Target, a bacterial 3-hydroxyacyl-CoA dehydrogenase family protein, possibly one domain of it: IPVRKEKAGYVLDSLLVPLLNAAADLAAGGYAEPEDVDKVWRIATGAPMGPFQIYDIIRLNTPYNILSHGDEHAQSLAAWLKENYIDKGRLGIASGEGFYSYKPSAD
Starting binder, an 82-residue three-helix minibinder: SMKDYDLMFLSVITIIAAYVSGYKGNPMDIVDKIYALSEDKLSSLSNEVKDYMDRELSKVDTDEDKKEYMKKILKILEKYTQ

Predicted starting complex, target first:
Amino acid sequence: IPVRKEKAGYVLDSLLVPLLNAAADLAAGGYAEPEDVDKVWRIATGAPMGPFQIYDIIRLNTPYNILSHGDEHAQSLAAWLKENYIDKGRLGIASGEGFYSYKPSAD
Amino acid sequence: SMKDYDLMFLSVITIIAAYVSGYKGNPMDIVDKIYALSEDKLSSLSNEVKDYMDRELSKVDTDEDKKEYMKKILKILEKYTQ
């Protein structure tokens, strides 16, 4: 991995993956709901999006593929994503539903 | 795989760039087109964005600098997705 050549890209990727994993751990462990995790993150940091909003942007298949090639803990998170979201067709914004709903109201 | 990391990186930077720059369109349309790119074009786009970021990041200081930085990133993204 050419660390010195890709500082901004490498730094962002290196921080984003652990953040998403930590968020998934909170939800999978029953410590907090995805919406509450995102709200705390946005308020505490000033960020425009929380980690579960980010999951829905990047389509859940993408982090699933990354996690599936990781260690035993990463693979447990991959399984959690698959069982609770991916297998149910909840892939994120592109599918209209992920951790959040993006489908237009029928109202 | 490197494709998945490229998709993750580009999807996130697209939304951030659109938010910071005040992009009036729907940035998810850009993300959808990024997902449709060939692997060669995806890699080229990712490298071009990262190269721009690495060249210009140290020059970004003010809020106006941040907006211009993100506008130029968005233009690179649009170049590959038009």

Enzymes of this family oxidize 3-hydroxyacyl-CoA to 3-ketoacyl-CoA. The target site is largely greasy. Its helices offer Leu12, Leu16, Val17, Leu20, Ile54, Ile57, Ile58, Ile66 and Ile93, with Pro48 and Met49 on a nearby loop. Polar and charged groups edge this surface: Arg4, Glu6, Lys7, Asp13, Arg59, Thr62 and Asn65.

In the starting binder, helix 1 supplies most of the hydrophobic contact through Tyr5, Met8, Phe9, Val12, Ile15 and Tyr19, while its Asp4 hydrogen-bonds to target Asn65. On helix 2, Met28 touches Ile57 and Ile93, Asp32 forms a salt bridge with Arg59, and Tyr35 reaches Arg59, Ile58 and Thr62. On helix 3, Lys50 pairs with Glu6 and Asp13, Met53 meets Ala8, and Asp54 hydrogen-bonds to the backbone of Lys7 and Ala8. Structures and outcomes alike are computed: how well each variant binds is estimated from predicted interface scores, and nothing has been measured. Each variant is compared with the incumbent, the best design so far, which at first is the starting binder.

The first variant carries two helix 1 changes, Asp4Thr and Val12Lys, and is expected to be a far weaker binder than the incumbent. Asp4 had held target Asn65 and Val12 had touched Leu16; with both replaced, the model no longer settles on a reliable bound arrangement. A likely contributor is the lysine, whose charge suits a greasy surface poorly, but the two changes are not separated. The incumbent stays.

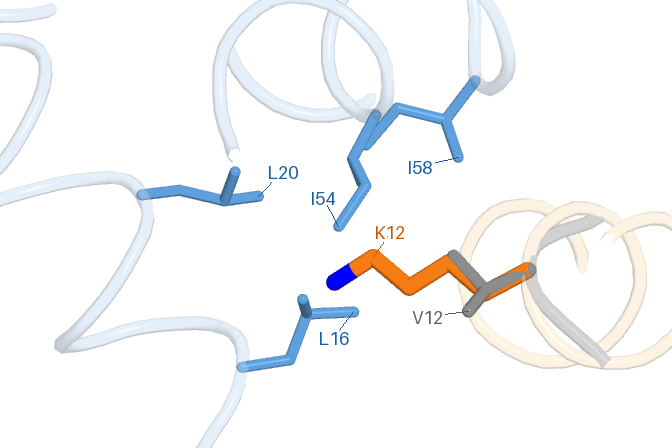
Val12Lys laid onto the earlier design's pose, with the old side chain gray, the new one orange, and target Leu16, Leu20, Ile54 and Ile58 blue. Throughout, dashed lines are the polar contacts of just the one model drawn; a bond that most other predictions lack is treated as absent in the text.

The next variant combines Tyr35Arg on helix 2 with Met53Leu and Asp54Glu on helix 3, and it scores far below the incumbent. Tyr35 had contacted target Arg59 and hydrogen-bonded to Thr62 and the backbone of Ile58. Met53 had rested against Ala8, and Asp54 had bonded to the backbone of Lys7 and Ala8. None of this survives in a dependable predicted complex. An arginine facing Arg59 would probably be repelled, though the helix 3 changes may share the blame. The incumbent is unchanged.

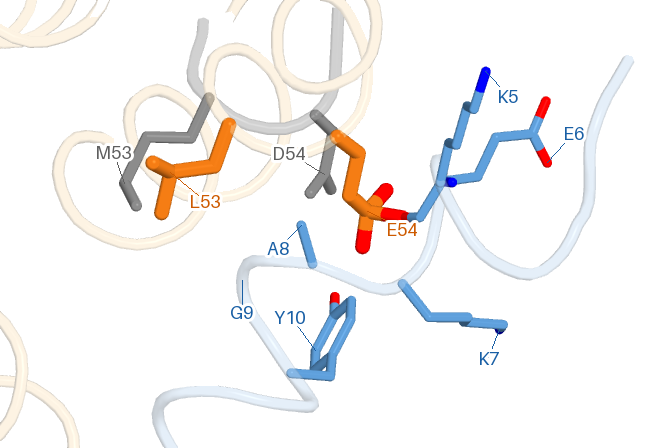
Met53Leu and Asp54Glu beside target Lys5, Glu6, Lys7, Ala8, Gly9 and Tyr10.

Met28Glu, a single change on helix 2, leaves predicted affinity about level with the incumbent. Methionine had lain against target Ile57 and Ile93; glutamate keeps Ile93, gives up Ile57 and gains a salt bridge with Arg59. The new charge pairing probably offsets the lost greasy contact. With no gain in the score, the change is not carried forward.

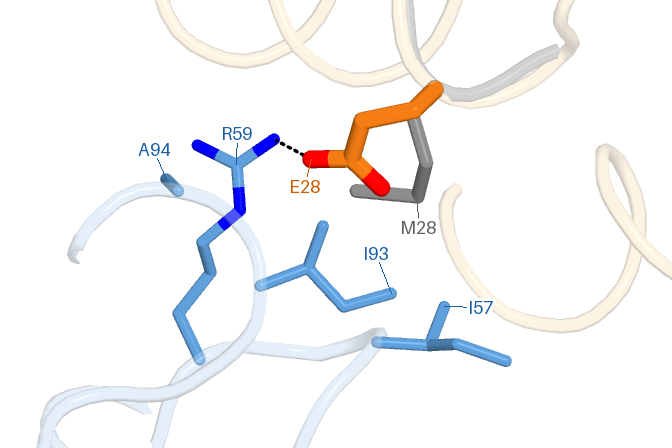
Met28Glu beside target Ile57, Arg59, Ile93 and Ala94.

Three changes come together in the next variant: Met8Gln and Val12Tyr on helix 1, and Tyr35Phe on helix 2. It is far inferior to the incumbent by the score. Met8 had touched Leu16, Val17, Ile58 and Ile66 on the target, Val12 had touched Leu16, and Tyr35 had its hydrogen bonds near Arg59. The model now gives no trustworthy placement for any of them. Polar glutamine is probably a poor match for the greasy patch under position 8, but the blame cannot be divided among the three. The incumbent holds.

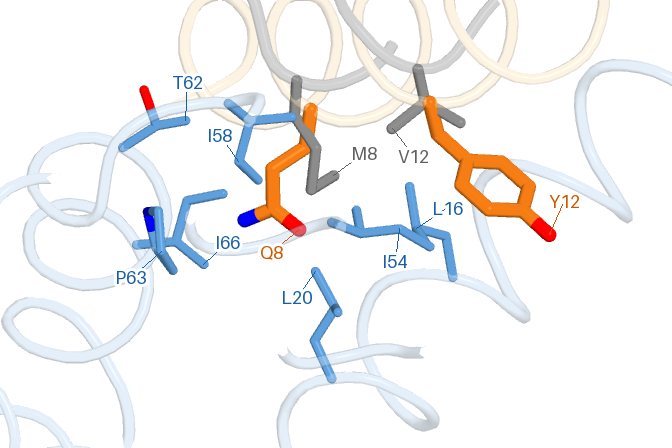
Met8Gln and Val12Tyr beside target Leu16, Leu20, Ile54, Ile58, Thr62, Pro63 and Ile66.

Met8Ile tests position 8 alone, and the variant is expected to be a weaker binder than the incumbent. Isoleucine still meets target Leu16 and Ile58 and adds Thr62, but it loses Val17 and Ile66. Its shorter, branched side chain probably covers less of this patch than methionine does. Elsewhere, Asp4 gains contact with Thr62 and Asp54 loses Glu6. Met8 is kept.

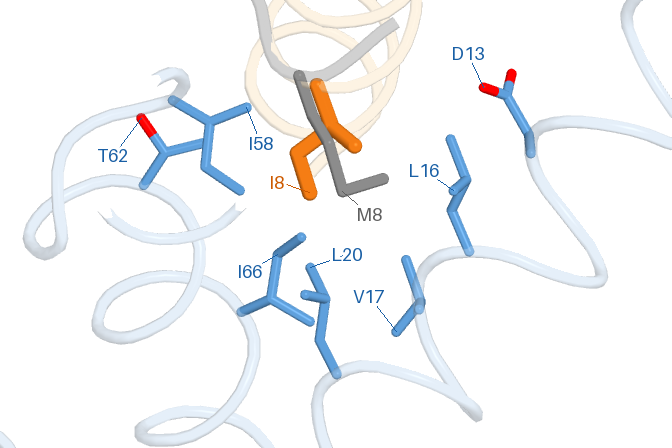
Met8Ile beside target Asp13, Leu16, Val17, Leu20, Ile58, Thr62 and Ile66.

With Asp4Arg, near the start of helix 1, predicted affinity falls far below the incumbent's. Aspartate had hydrogen-bonded to target Asn65 and lain against Ile66; with arginine the predicted complex is no longer well defined. The larger side chain of opposite charge probably cannot take over the aspartate's role. Asp4 remains.

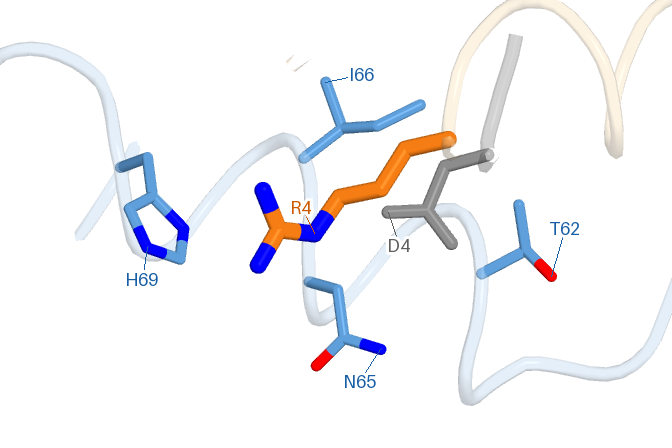
Asp4Arg beside target Thr62, Asn65, Ile66 and His69.

Lys50Asn, on helix 3, is expected to be a far stronger binder than the incumbent. Lysine had formed salt bridges with target Glu6 and Asp13 and touched Gly9. Asparagine gives up both, touches Lys7, and hydrogen-bonds through its side chain to the backbone of Gly9. Removing a positive charge from a spot near Lys7 and Arg4 may help, even at the cost of the salt bridges. Tyr5 and Met8 also gain contact with Asp13, and Phe9 with Gly9, while Asp54 loses Glu6. Asn50 joins the incumbent.

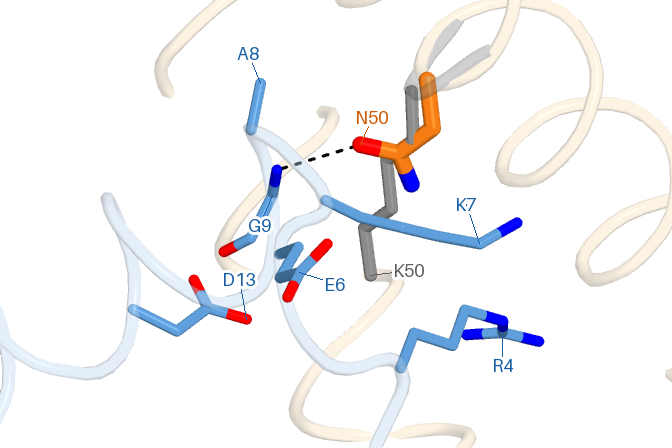
Lys50Asn beside target Arg4, Glu6, Lys7, Ala8, Gly9 and Asp13.

The next variant changes Tyr19Ile on helix 1 and Asn47Asp and Asn50Lys on helix 3, and it scores far below the new incumbent. Ile19 still touches target Pro48, Asp47 loses a slight contact with Lys7, and Lys50 keeps Gly9 without the hydrogen bond to its backbone. Tyr5 also loses Asp13. The returning lysine is a plausible contributor, but these modest contact changes do not account for so large a drop. None of the three is kept.

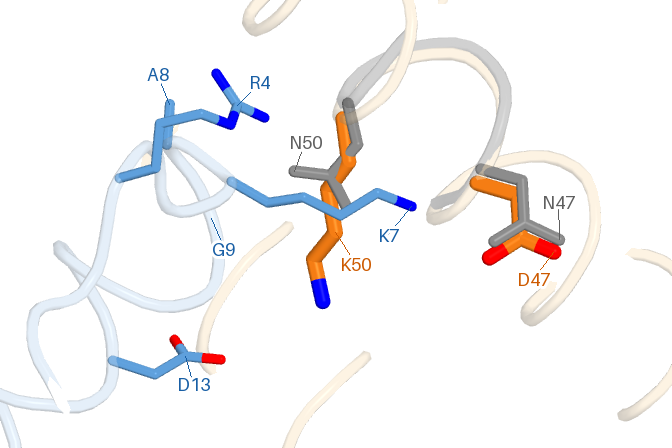
Asn47Asp and Asn50Lys beside target Arg4, Lys7, Ala8, Gly9 and Asp13.

Phe9Tyr, on helix 1, scores about the same as the incumbent. Both side chains rest on target Gly9 and Leu12, and the binder's own backbone at this position bonds to Asp13 in either case. Tyrosine adds side-chain contact with Asp13. The two aromatic rings are similar in size, which probably explains the tie. Phe9 stays.

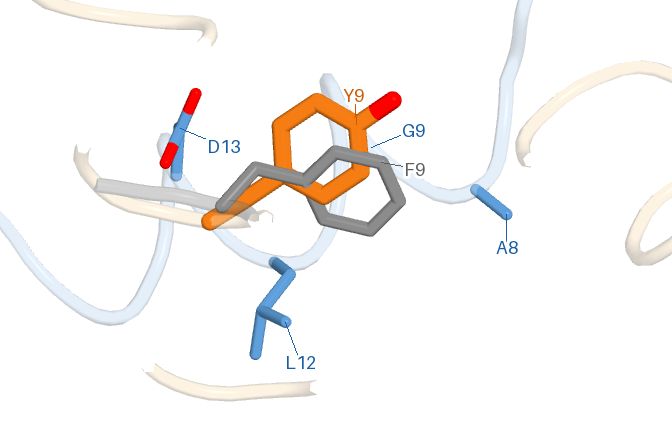
Phe9Tyr beside target Ala8, Gly9, Leu12 and Asp13.

Tyr5Trp, Leu7Lys and Phe9Trp all fall on helix 1, and together they make a far weaker predicted binder than the incumbent. Tyr5 had contacted target Asp13 and Ile66, Leu7 had only grazed Thr62, and Phe9 had covered Gly9 and Leu12. No reliable bound pose remains. Two bulkier tryptophans may overfill the space here, though the lysine could matter as well. All three changes are dropped.

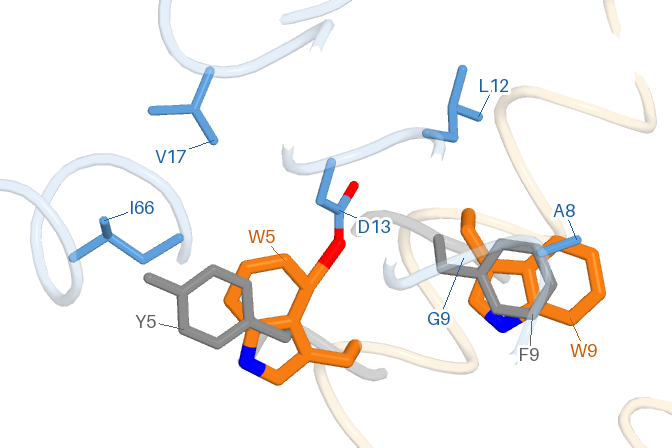
Tyr5Trp and Phe9Trp beside target Ala8, Gly9, Leu12, Asp13, Val17 and Ile66.

Ile16Gln and Tyr19Val on helix 1 are joined by Asn50Lys on helix 3, and the variant is far inferior to the incumbent by the score. Gln16 trades contact with target Met49 for a light touch on Pro48, and Val19 loses its hold on Pro48. Lys50 touches Glu6 and Gly9 but lacks asparagine's hydrogen bond. Less greasy contact around Pro48 and Met49 probably hurts, but the lysine changes at the same time. The incumbent stands.

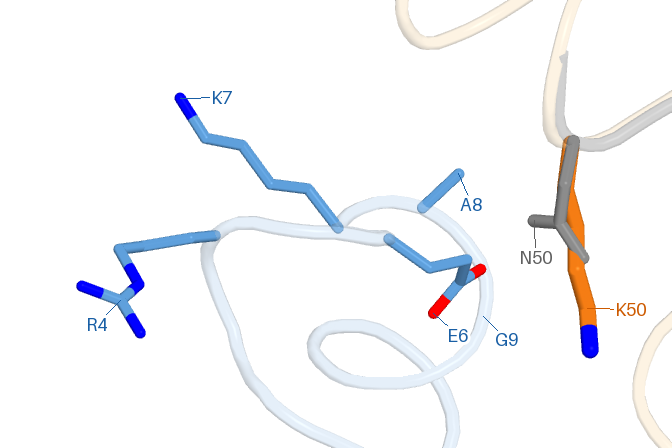
Asn50Lys beside target Arg4, Glu6, Lys7, Ala8 and Gly9.

Tyr19Val on helix 1 and Met28Ile on helix 2 together leave predicted affinity roughly where the incumbent has it. Valine only grazes target Pro48, where tyrosine had rested firmly, while Ile28 keeps the contact with Ile93. Swapping one greasy side chain for another probably matters little at position 28. Neither change is carried forward.

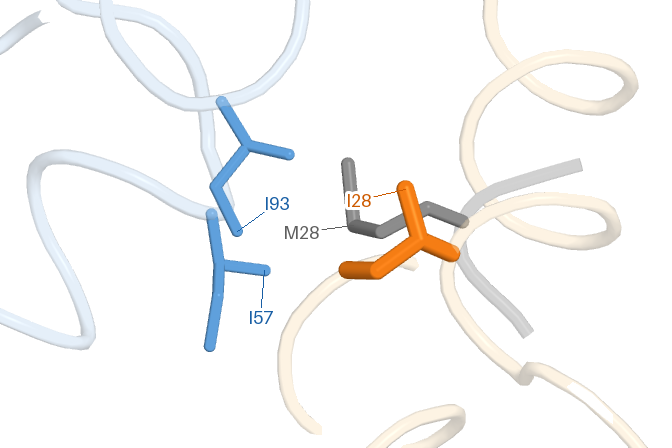
Met28Ile beside target Ile57 and Ile93.

The next variant pairs Ile15Tyr and Ile16Arg on helix 1 with Tyr35Phe on helix 2, and it is superior to the incumbent by the score. Tyr15 gives up target Met49 but keeps Ile57 and adds Ile93. Arg16 loses Met49 and merely brushes Pro48, and Tyr19 loses Pro48. Phe35 stays on Arg59 without tyrosine's hydrogen bonds to Thr62 and the backbone of Ile58. The broader aromatic ring at position 15 may be what helps, but the three changes are not tested apart. All three enter the incumbent.

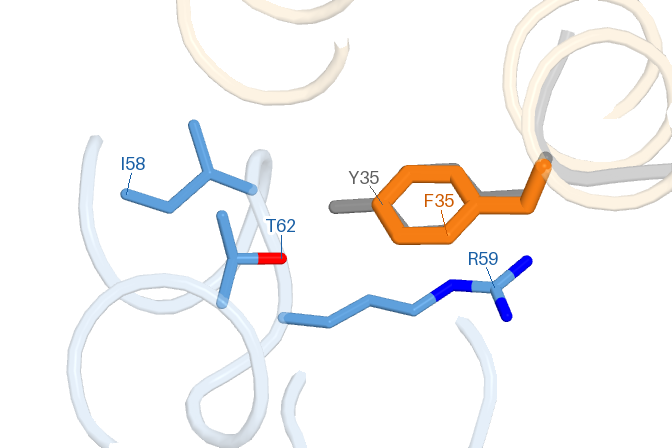
Tyr35Phe beside target Ile58, Arg59 and Thr62.

Asn47Gln, on helix 3, comes out about even with the incumbent. Asparagine had hydrogen-bonded to target Lys7; glutamine only skims Lys5 and Glu6. Asp54 gains a hydrogen bond to the backbone of Lys7, while the bond from Phe9's backbone to Asp13 disappears. These gains and losses probably cancel. Asn47 is retained.

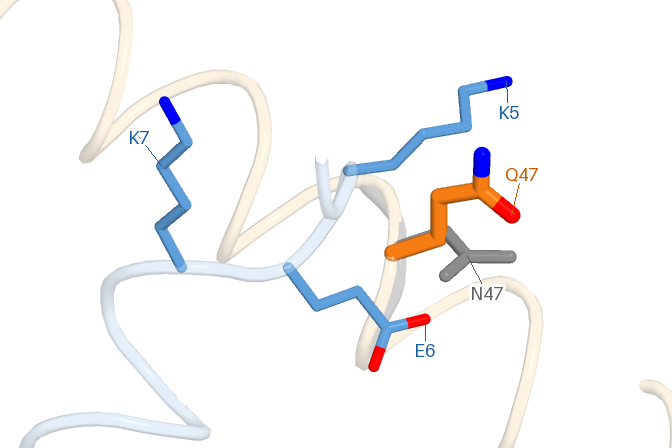
Asn47Gln beside target Lys5, Glu6 and Lys7.

Arg16Phe on helix 1 and Met28Glu on helix 2 form a variant that is expected to be a stronger binder than the incumbent. Phe16 rests on target Pro48, Met49 and Ile54, where arginine had only brushed Pro48. Glu28 forms a salt bridge with Arg59 and keeps Ile93, losing Ile57 and Ala94. Tyr15 regains Met49 and Tyr19 regains Pro48. A greasy ring probably suits the surface at position 16 better than a charged chain, although the glutamate changes too. Both changes are carried forward.

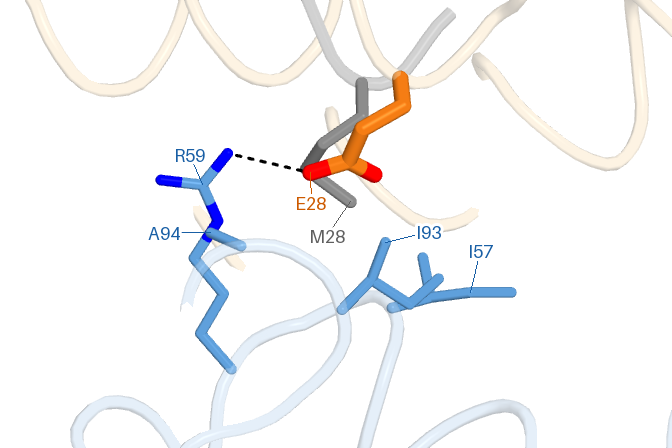
Met28Glu beside target Ile57, Arg59, Ile93 and Ala94.

With Tyr15Gln on helix 1 and Phe35Leu on helix 2, the variant scores far below the incumbent. Gln15 keeps target Ile57 but loses Met49 and Ile93, and Leu35 still contacts Arg59. Met8 also loses Leu16. Replacing an aromatic ring with a polar chain at position 15 is the likelier cause, though the pair is not separated. The incumbent is untouched.

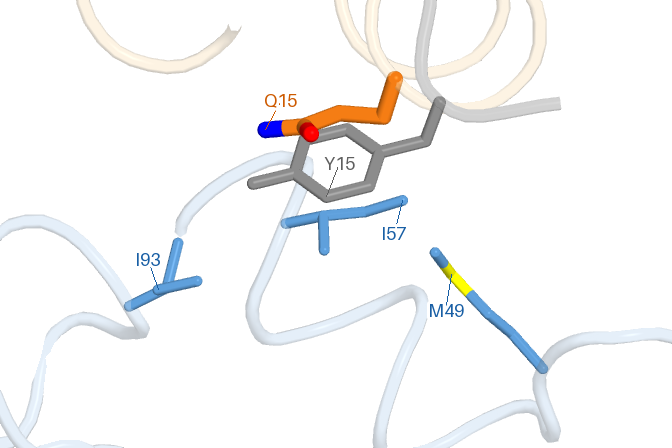
Tyr15Gln beside target Met49, Ile57 and Ile93.

Asn50Lys, now tried on its own, is expected to be a weaker binder than the incumbent. Lysine still touches target Gly9 but loses the hydrogen bond to its backbone, and Asp54 gains contact with Lys7. An added positive charge close to Lys7 and Arg4 is probably unwelcome. Asn50 stays.

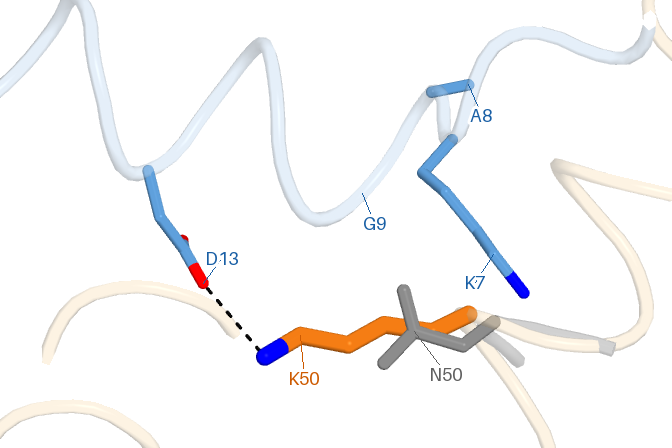
Asn50Lys beside target Lys7, Ala8, Gly9 and Asp13.

Phe9His, on helix 1, scores level with the incumbent. Histidine keeps target Gly9 and Leu12 and adds a hydrogen bond to Asp13, while Ile13 gains Leu12. Why these extra contacts bring no predicted benefit is not clear from the contacts themselves. Phe9 is kept.

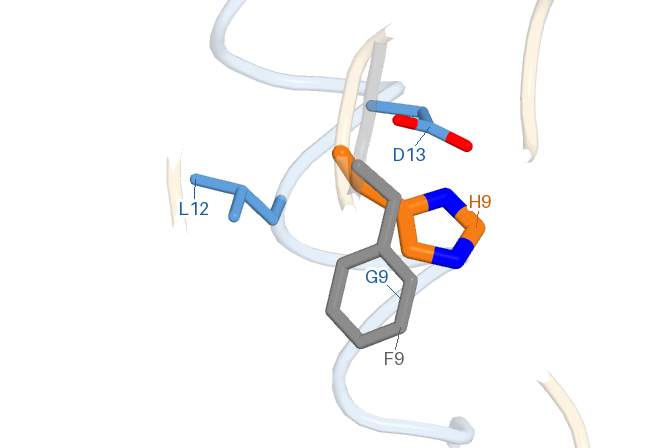
Phe9His beside target Gly9, Leu12 and Asp13.

Tyr5Glu on helix 1 and Glu28Leu on helix 2 together lower predicted affinity relative to the incumbent. Tyr5 had covered target Ile1, Asp13 and Ile66; Glu5 only grazes the last two, and its negative charge probably sits badly near Asp13. Leu28 keeps Ile93 but loses the salt bridge with Arg59, and Tyr15 loses Ile93. Either change could be responsible. Both are rejected.

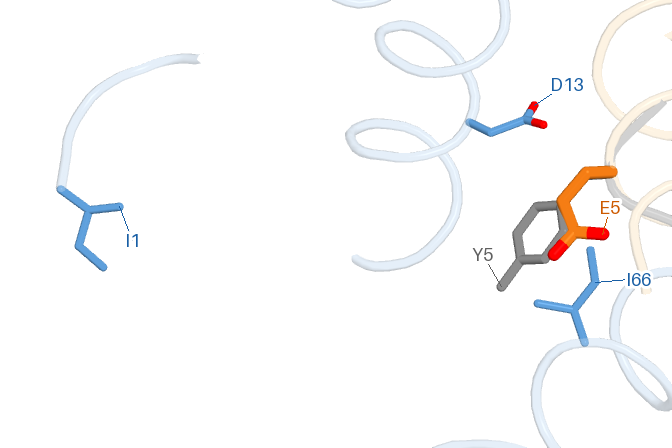
Tyr5Glu beside target Ile1, Asp13 and Ile66.

The overall best is therefore the starting binder with Ile15Tyr, Ile16Phe, Met28Glu, Tyr35Phe and Lys50Asn, and it scores far above the start.

Final design: SMKDYDLMFLSVITYFAAYVSGYKGNPEDIVDKIFALSEDKLSSLSNEVNDYMDRELSKVDTDEDKKEYMKKILKILEKYTQ

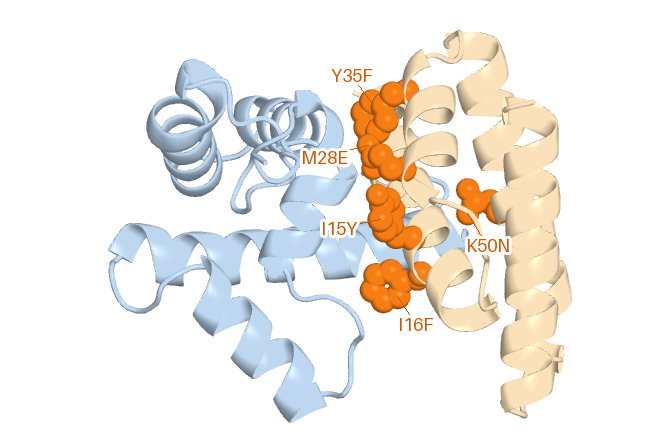
The whole final complex, with the target pale blue, the binder pale orange, and the side chains that differ from the start shown as orange spheres.

What the predictions favor is a helix 1 that keeps the greasy surface covered. Position 8 wants methionine; isoleucine alone is predicted to be worse. Position 9 accepts phenylalanine, tyrosine or histidine about equally, while tryptophan appears only in a failed combination. Tyrosine at 15 and phenylalanine at 16 belong to the best design, though each arrived with other changes. Polar glutamine at either position appears only in variants that fared far worse, again in company. Position 4 wants its aspartate facing Asn65, and arginine there should be avoided.

The clearest lesson on helix 3 is position 50, where asparagine beats lysine in both single-change comparisons, even though lysine can form salt bridges. Position 47 tolerates asparagine or glutamine. On helix 2, position 28 is forgiving: glutamate matches methionine when tested alone, and its pairing with Arg59 is part of the best design. Position 35 carries phenylalanine in that design, but phenylalanine also appears in a variant that failed badly, so its own effect is unresolved. Arginine there, facing Arg59, looks risky. More broadly, the predictions favor greasy or aromatic side chains over the hydrophobic center and caution against adding positive charge near Lys7 and Arg4.